# Sequence changes in a minibinder against a winged helix DNA-binding protein

The target was a winged helix DNA-binding protein from Alphaproteobacteria.

Target sequence: MPALSEMEFALVIQSNAYHRWIARCAAAAGGQGLSAMDVQILHAVNHRGRTKSLTELTMMFNIDDTHVVAYALKKLEAQKLVKSGRRGKEKTVAITGAGAALCLRYREVREALLVSGMKQLGMDEARLSELAALMRMLSGQYDQASRAAASL

Starting binder sequence: DDDDDEDFIFYTMFYGDDEDDDEKLIRIAFRLIRRIIRILRNGGNSPEARDRIARSIRIIAIILILLQ

Predicted structure:
Amino acid sequence: MPALSEMEFALVIQSNAYHRWIARCAAAAGGQGLSAMDVQILHAVNHRGRTKSLTELTMMFNIDDTHVVAYALKKLEAQKLVKSGRRGKEKTVAITGAGAALCLRYREVREALLVSGMKQLGMDEARLSELAALMRMLSGQYDQASRAAASL
Amino acid sequence: DDDDDEDFIFYTMFYGDDEDDDEKLIRIAFRLIRRIIRILRNGGNSPEARDRIARSIRIIAIILILLQ
């Protein structure tokens, strides 16, 4: 099925472009050396400024390996964007003033450089929602095929 | 459609900051609970049905984290 292969390659290209954009947007916002994962976790920690646990963050991102999230948090804390704490035996993290300011600047850069151009490209909200729905359908099919393969 | 729920959840995770979001998040959670019940009444045994239930439960868990 050549169209499936074409779509799969386009997905690789889009994923690489998206991750590069996140890192560049964060750098423009003042956060040098952050990966796309680091930036995404930072925004989740920033949500309403509420303290979150490592377990909650792992669940929000559907990440099997808690060390991935912990490594991102260590990087963010080294830049003073988040602060570690505890709730009983559970590790927690809270946003700092610098972290919140970075998220605000990131959003401003994103609005100015990316969001503003999407309508000009013909990618309005209806089209983006349709694309997202198709991507979720494909993700379901890949998950189904992966389960079948695991049973071989 | 049920897929609109995910658009709003992910927007809220990263960019949401409005107390009005809570009412919409709660309505989405209730809709997802009804969807799970509907799937279970219809047998709920297909791989697609199990995937929809698991995804719905994860989204409900995310909503609960966001509503804290």
């Amino acid at each position: 099925m050549p169209a499936l292969s074409e779509m799969e390659f386009a997905l690789v290209i889009q994923s690489n472009a998206y991750h590069r954009w996140i890192a560049r947007c964060a750098a423009a916002a003042g956060g040098q050396g952050l990966s796309a994962m680091d930036v995404q976790i930072l925004h989740a920690v920033n949500h309403r400024g509420r303290t979150k646990s490592l377990t909650e963050l792992t669940m929000m991102f559907n990440i099997d390996d808690t060390h991935v999230v912990a490594y991102a948090l260590k990087k963010l804390e080294a830049q003073k964007l988040v602060k570690s704490g505890r709730r009983g035996k559970e590790k927690t993290v809270a946003i700092t003033g610098a972290g919140a300011a970075l998220c605000l600047r990131y959003r401003e850069v994103r609005e100015a450089l990316l969001v503003s151009g999407m309508k000009q490209l013909g990618m309005d909200e209806a089209r983006l929602s349709e694309l997202a729905a198709l991507m979720r359908m494909l993700s379901g099919q890949y998950d189904q095929a992966s389960r079948a393969a695991a049973s071989l | 459609d049920d897929d609109d729920d995910e658009d709003f959840i992910f927007y809220t995770m990263f960019y949401g900051d409005d107390e009005d979001d809570d009412e919409k998040l709660i309505r989405i959670a209730f809709r997802l609970i009804r969807r799970i019940i509907r799937i279970l009444r219809n047998g709920g045994n297909s791989p697609e049905a199990r995937d929809r239930i698991a995804r719905s439960i994860r989204i409900i868990a995310i909503i609960l984290i966001l509503l804290q």

All structures and outcomes below were computed by a model, and none was tested experimentally.

## Design 1

D22Y+R55A was predicted to diminish binding relative to the starting binder, which remained the template (the best design so far). In helix 2, Asp22 had formed a salt bridge with target Arg48; in helix 3, Arg55 had sat near the like-charged target Arg136. The altered binder could not be placed reliably. Losing the salt bridge may have outweighed any relief of repulsion.

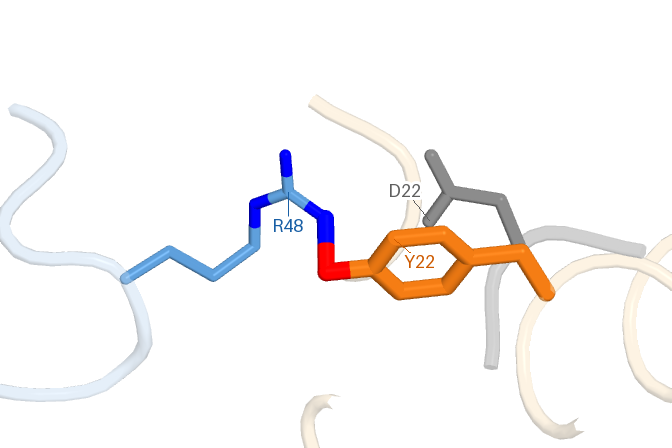
D22Y beside target Arg48, with the old side chain gray, the new one orange and the target blue. Dashes in these pictures mark polar contacts in a single prediction; the text follows the consensus of the predictions, so the two can differ.

## Design 2

F14M+Y15W, in helix 1, came out ahead in the prediction and became the template. Met14 kept the phenylalanine's contacts with target Gln40 and His43 but lost Phe61. Trp15 retained packing against target Arg107 and Arg110 and a backbone hydrogen bond to Arg107, while also reaching Tyr106. The broader ring may explain the gain, although neither change was tested alone. At target Arg136, binder Asp4 gained a salt bridge, while Glu6 lost its contacts and Asp3 its backbone hydrogen bond.

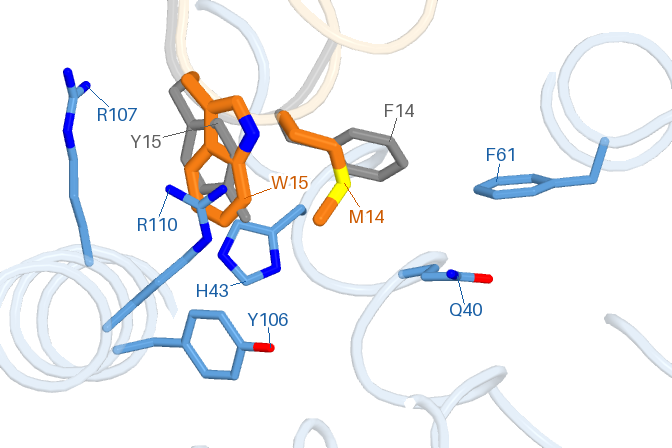
F14M+Y15W among target Gln40, His43, Phe61, Tyr106, Arg107 and Arg110.

## Design 3

With I65V+L67D, the model found binding far less likely, and the template was kept. In helix 3, Ile65 had rested against target Glu56 and Met60, and the Leu67 backbone had hydrogen-bonded to target Arg48. No dependable arrangement emerged, so reduced packing could not be distinguished from the cost of replacing leucine with a charged residue.

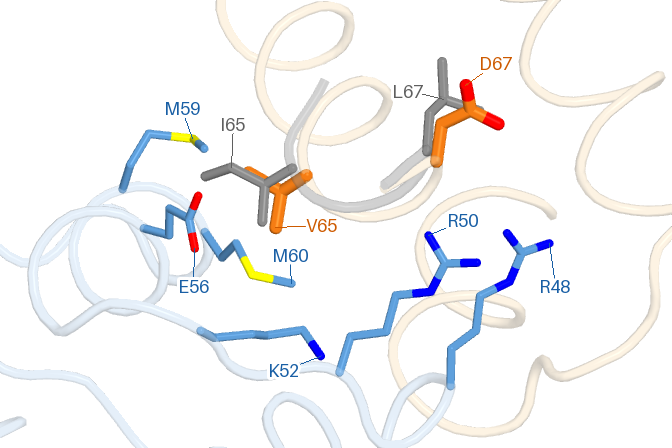
I65V+L67D near target Arg48, Arg50, Glu56 and Met60.

## Design 4

D4T+A61I left predicted binding about the same and was not adopted. Thr4 only grazed target Arg136, where aspartate had made a salt bridge, whereas Ile61 packed against target Met59, which alanine had scarcely reached. The effects may have cancelled, or both may have been small.

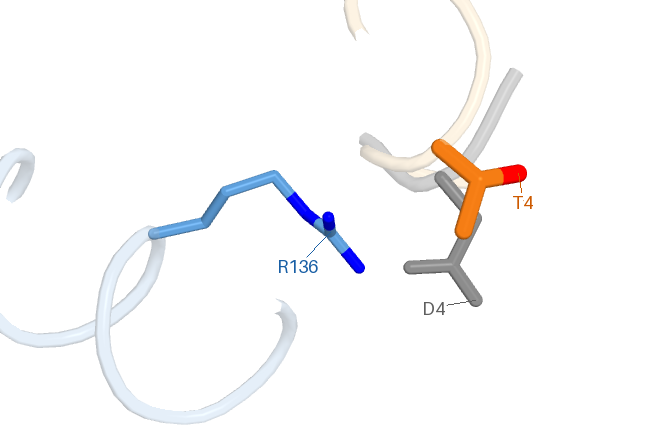
D4T beside target Arg136.

## Design 5

P47D+R58Y finished about level with the template in the prediction and was set aside. Asp47 met target Gln144, where proline had lacked a stable contact. Tyr58 kept the packing against target Asn62 and added a hydrogen bond to the Met60 backbone. Salt bridging to target Arg136 shifted from binder Asp4 to Asp3 and Glu6. Possibly offsetting the gains, binder Ile62 and Leu67 lost their contacts with target Met60 and Arg48, respectively.

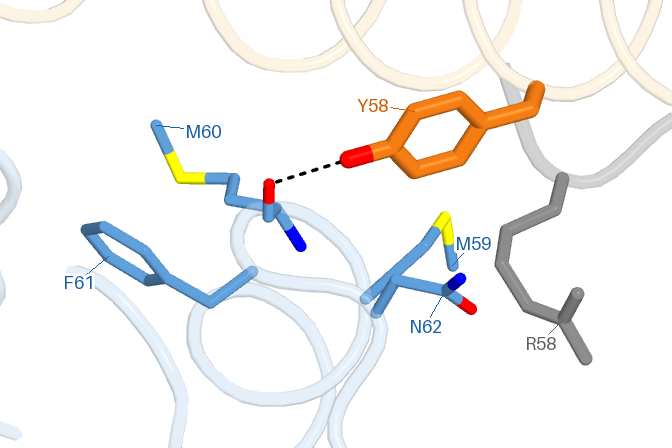
R58Y alongside target Met59, Met60, Phe61 and Asn62.

## Design 6

W15Q+I65V was predicted to diminish binding greatly and was discarded. Trp15 had lain against target Tyr106, Arg107 and Arg110, and Ile65 against target Glu56 and Met60. The new complex was too uncertain to interpret, but glutamine probably could not replace the broad aromatic surface of tryptophan.

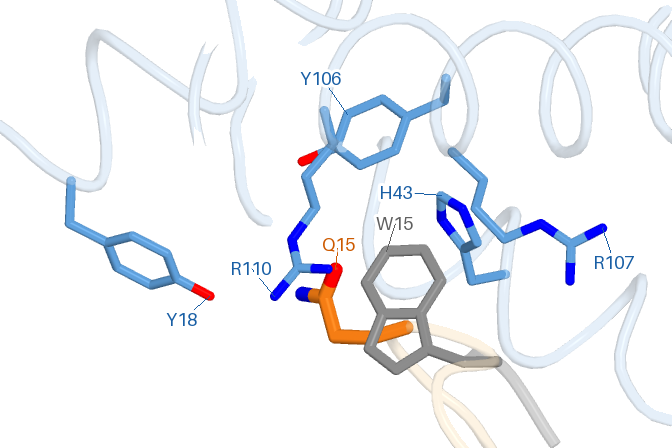
W15Q among target His43, Tyr106, Arg107 and Arg110.

## Design 7

M14T+D22E fell far behind the template in the prediction. Met14 had contacted target Gln40 and His43, and Asp22 had paired with target Arg48; their replacements had no reliable placement. Threonine is shorter than methionine and less suited to helices, while glutamate preserves charge but alters reach, so either could have been responsible.

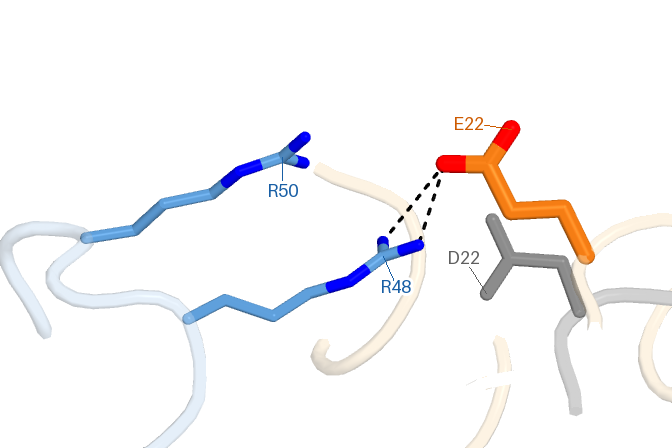
D22E near target Arg48 and Arg50.

## Design 8

D51W+Q68D made little difference to modelled binding, and the template stood. Trp51 replaced a salt bridge to target Arg147 with packing against the same residue. At the binder's C-terminus, Asp68 made a backbone hydrogen bond to target Arg50 in place of glutamine's packing. The exchanges appeared roughly even overall.

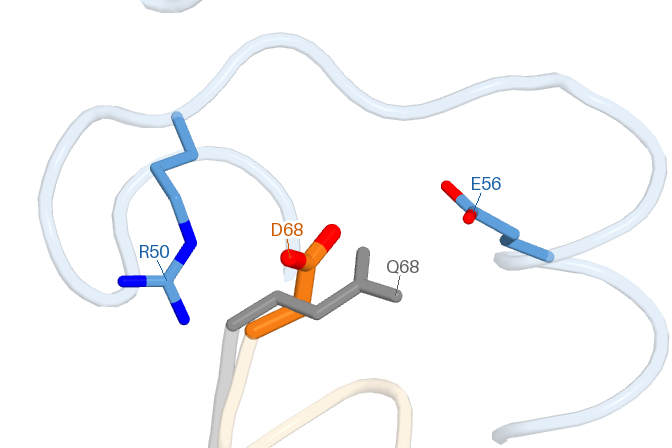
Q68D near target Arg50 and Glu56.

## Design 9

Predicted binding was essentially unchanged by D3S+I65V, which was not carried forward. Ser3 contacted target Arg136 as aspartate had. Val65 kept target Glu56 but exchanged Met60 for Lys52, and binder Ala61 settled against target Met59. Because valine was tolerated here, L67D and W15Q became the likelier causes of the losses in designs 3 and 6.

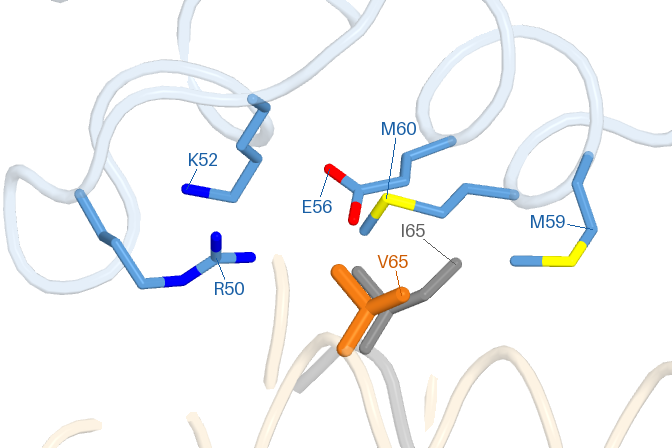
I65V among target Lys52, Glu56, Met59 and Met60.

## Design 10

The T12I+L66R design was far less likely to bind, by the model, and was dropped. Thr12 had only brushed target His47, whereas Leu66 had packed against it and made a backbone hydrogen bond to target Arg48. The model settled on no clear complex. Arginine may have been a poor substitute for a nonpolar side chain so near the target's own positive charges.

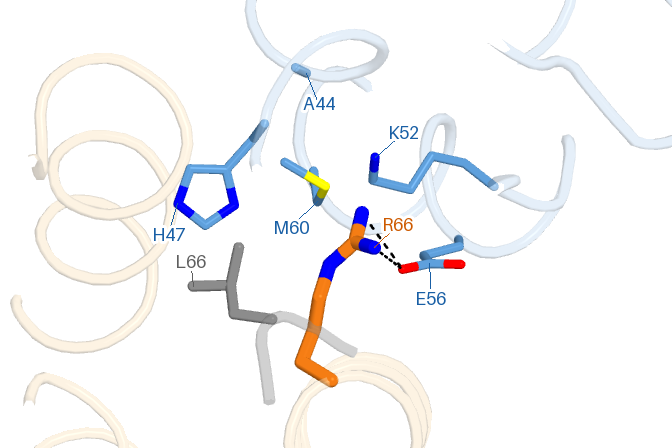
L66R among target Ala44, His47, Lys52, Glu56 and Met60.

## Design 11

D22P+L67F came out far behind in the prediction, leaving the template in place. Both original residues had engaged target Arg48, Asp22 through its charge and Leu67 through its backbone. The new contacts could not be assigned. Proline removed the charge and may have distorted helix 2, though phenylalanine could also have contributed.

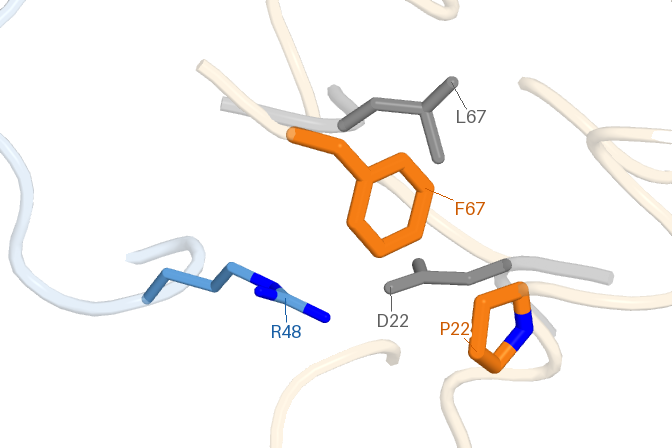
D22P+L67F around target Arg48.

## Design 12

D4R+A61K was predicted to boost binding and gave the next template. Lys61 lay against target Met59, which alanine had hardly touched, presumably using the hydrocarbon part of its side chain. Arg4 replaced a salt bridge to target Arg136 with a nearby like charge. These contacts did not readily explain the gain, since Ile61 had also reached Met59 in design 4 without a net benefit.

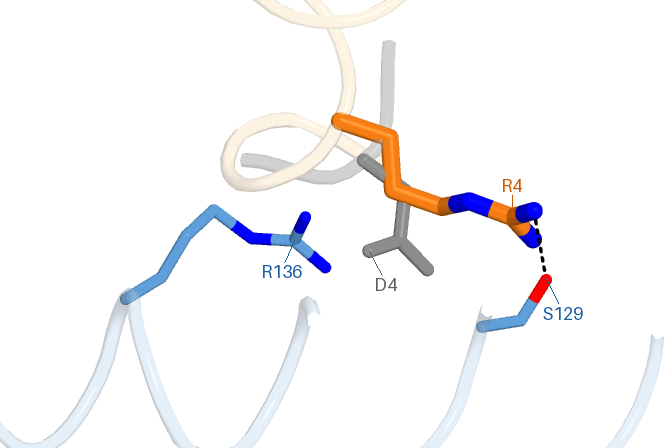
D4R near target Ser129 and Arg136.

## Design 13

I62F+Q68I sharply diminished predicted binding and was rejected. Ile62 had sat against target Met60, and Gln68 had both packed against and hydrogen-bonded to target Arg50. No trustworthy complex was obtained. Phenylalanine may have been too bulky beside Met60, and isoleucine lacked glutamine's polar group.

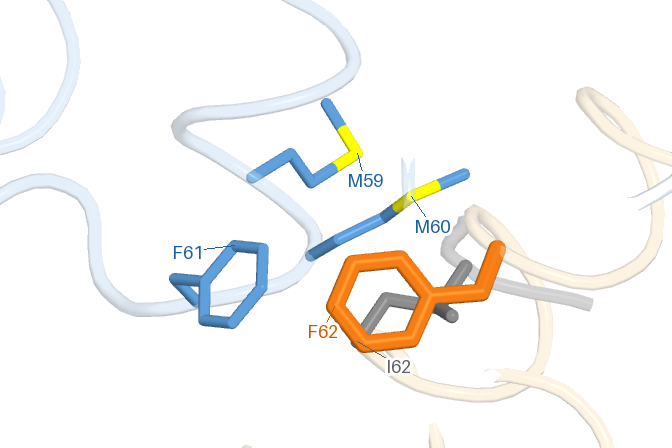
I62F beside target Met59, Met60 and Phe61.

## Design 14

D3G+D18S+I62V made binding more likely, by the model, and all three changes entered the template. Val62 contacted target Met59 as well as Met60, and binder Arg58 gained a hydrogen bond to the Met59 backbone. Gly3 largely gave up contact with target Arg136, while loop residue Ser18, like the aspartate before it, only skimmed target Arg48. The smaller valine may have let helix 3 sit closer, but its effect was not isolated.

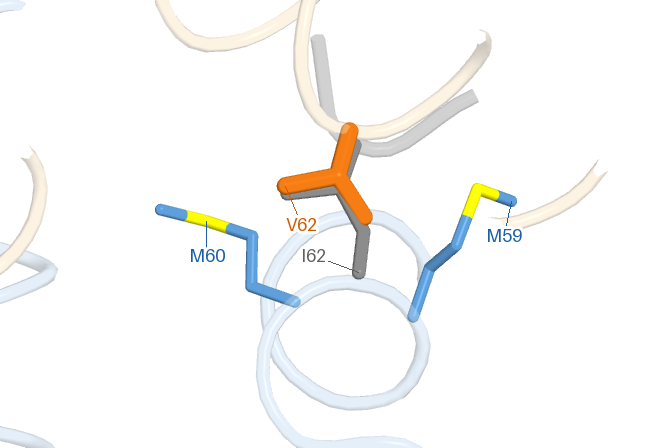
I62V beside target Met59 and Met60.

## Design 15

F10W+T12V came out ahead in the prediction and was carried forward. Phe10 had made only glancing contact with target Tyr18 and Gln40, whereas Trp10 packed against Gln40 and Phe61. Val12, with a methyl in place of threonine's hydroxyl, turned a marginal contact with target His47 into steady packing. Binder Asp7 also gained packing against target Arg136. Fuller nonpolar coverage by helix 1 plausibly accounted for the improvement.

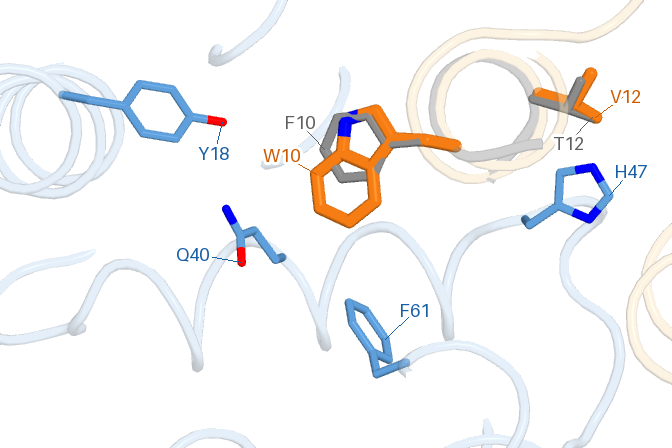
F10W+T12V among target Tyr18, Gln40, His47 and Phe61.

## Design 16

M13G+Q68M was predicted to diminish binding and was not retained. Met13 had lain against target Met60 and Phe61, but glycine made only faint contact with His43, Ala44 and His47. Met68 preserved glutamine's packing and backbone hydrogen bond with target Arg50. The loss therefore probably arose at position 13, where glycine removed a hydrophobic side chain and may have loosened the helix.

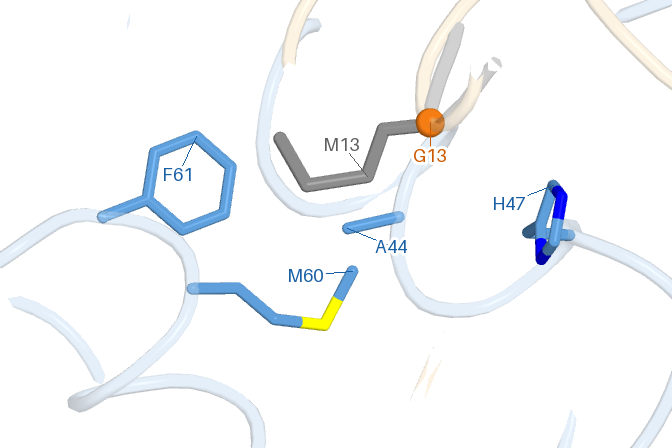
M13G among target Ala44, His47, Met60 and Phe61.

## Design 17

D7A+I59L boosted predicted binding and became the template. Ala7 gave up aspartate's salt bridge and packing with target Arg136, and neither residue at position 59 touched the target consistently. Elsewhere, binder Met14 gained contact with target Phe61, and Trp15 with target His43. The benefit may have been indirect, perhaps because alanine and leucine favor helices more than the residues they replaced.

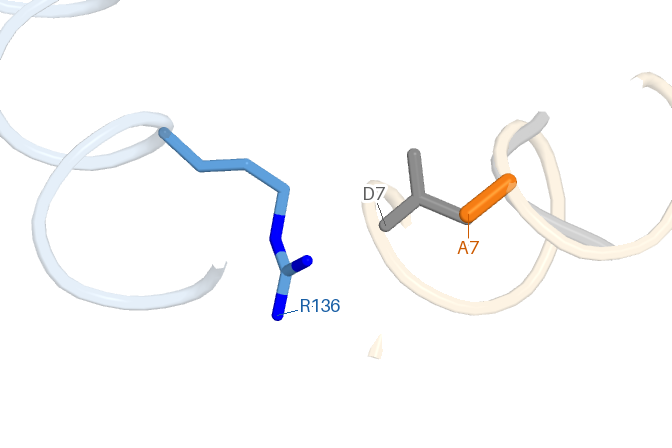
D7A beside target Arg136.

## Final design and preferences of the target

Design 17 was the best overall and came out far ahead of the starting binder in the prediction, with a confidently modelled interface. It carried D3G+D4R+D7A+F10W+T12V+F14M+Y15W+D18S+I59L+A61K+I62V.

Final binder sequence: DDGRDEAFIWYVMMWGDSEDDDEKLIRIAFRLIRRIIRILRNGGNSPEARDRIARSIRLIKVILILLQ

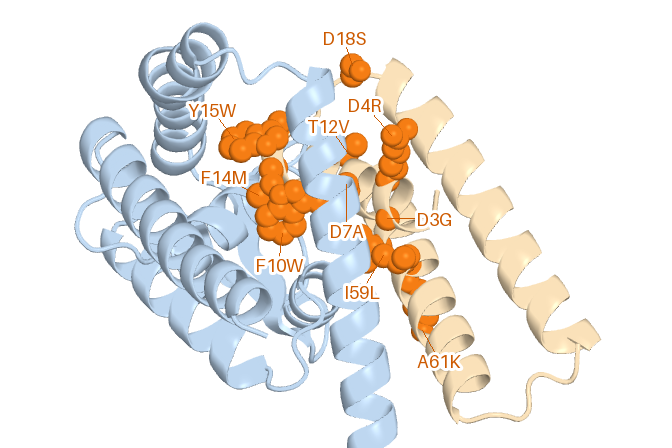
The final complex, with the target pale blue, the binder pale orange and side chains that differ from the start as orange spheres.

The predictions favored a largely nonpolar binding face on helices 1 and 3. On helix 1, this meant large side chains: Trp10, Met13 and Met14 around target Phe61, and Trp15 against target His43, Tyr106 and Arg110. Binder Val12 and Leu66 supplied aliphatic contacts to target His47. On helix 3, compact Val62 and the longer Arg58, Lys61 and Ile65 covered the region around target Met59 and Met60. Polar contacts came from binder Asp22 to target Arg48 and from the binder's C-terminal residues to Arg48 and Arg50. Individual salt bridges to target Arg136, finally made by binder Asp1, appeared replaceable.

The predictions disfavored replacing Asp22, even with glutamate, shortening binder residues 13 to 15 to glycine or polar side chains, placing an aromatic ring at 62, or introducing charge at 66 or 67. Each of these changes was tested alongside another, so the individual preferences remained inferences.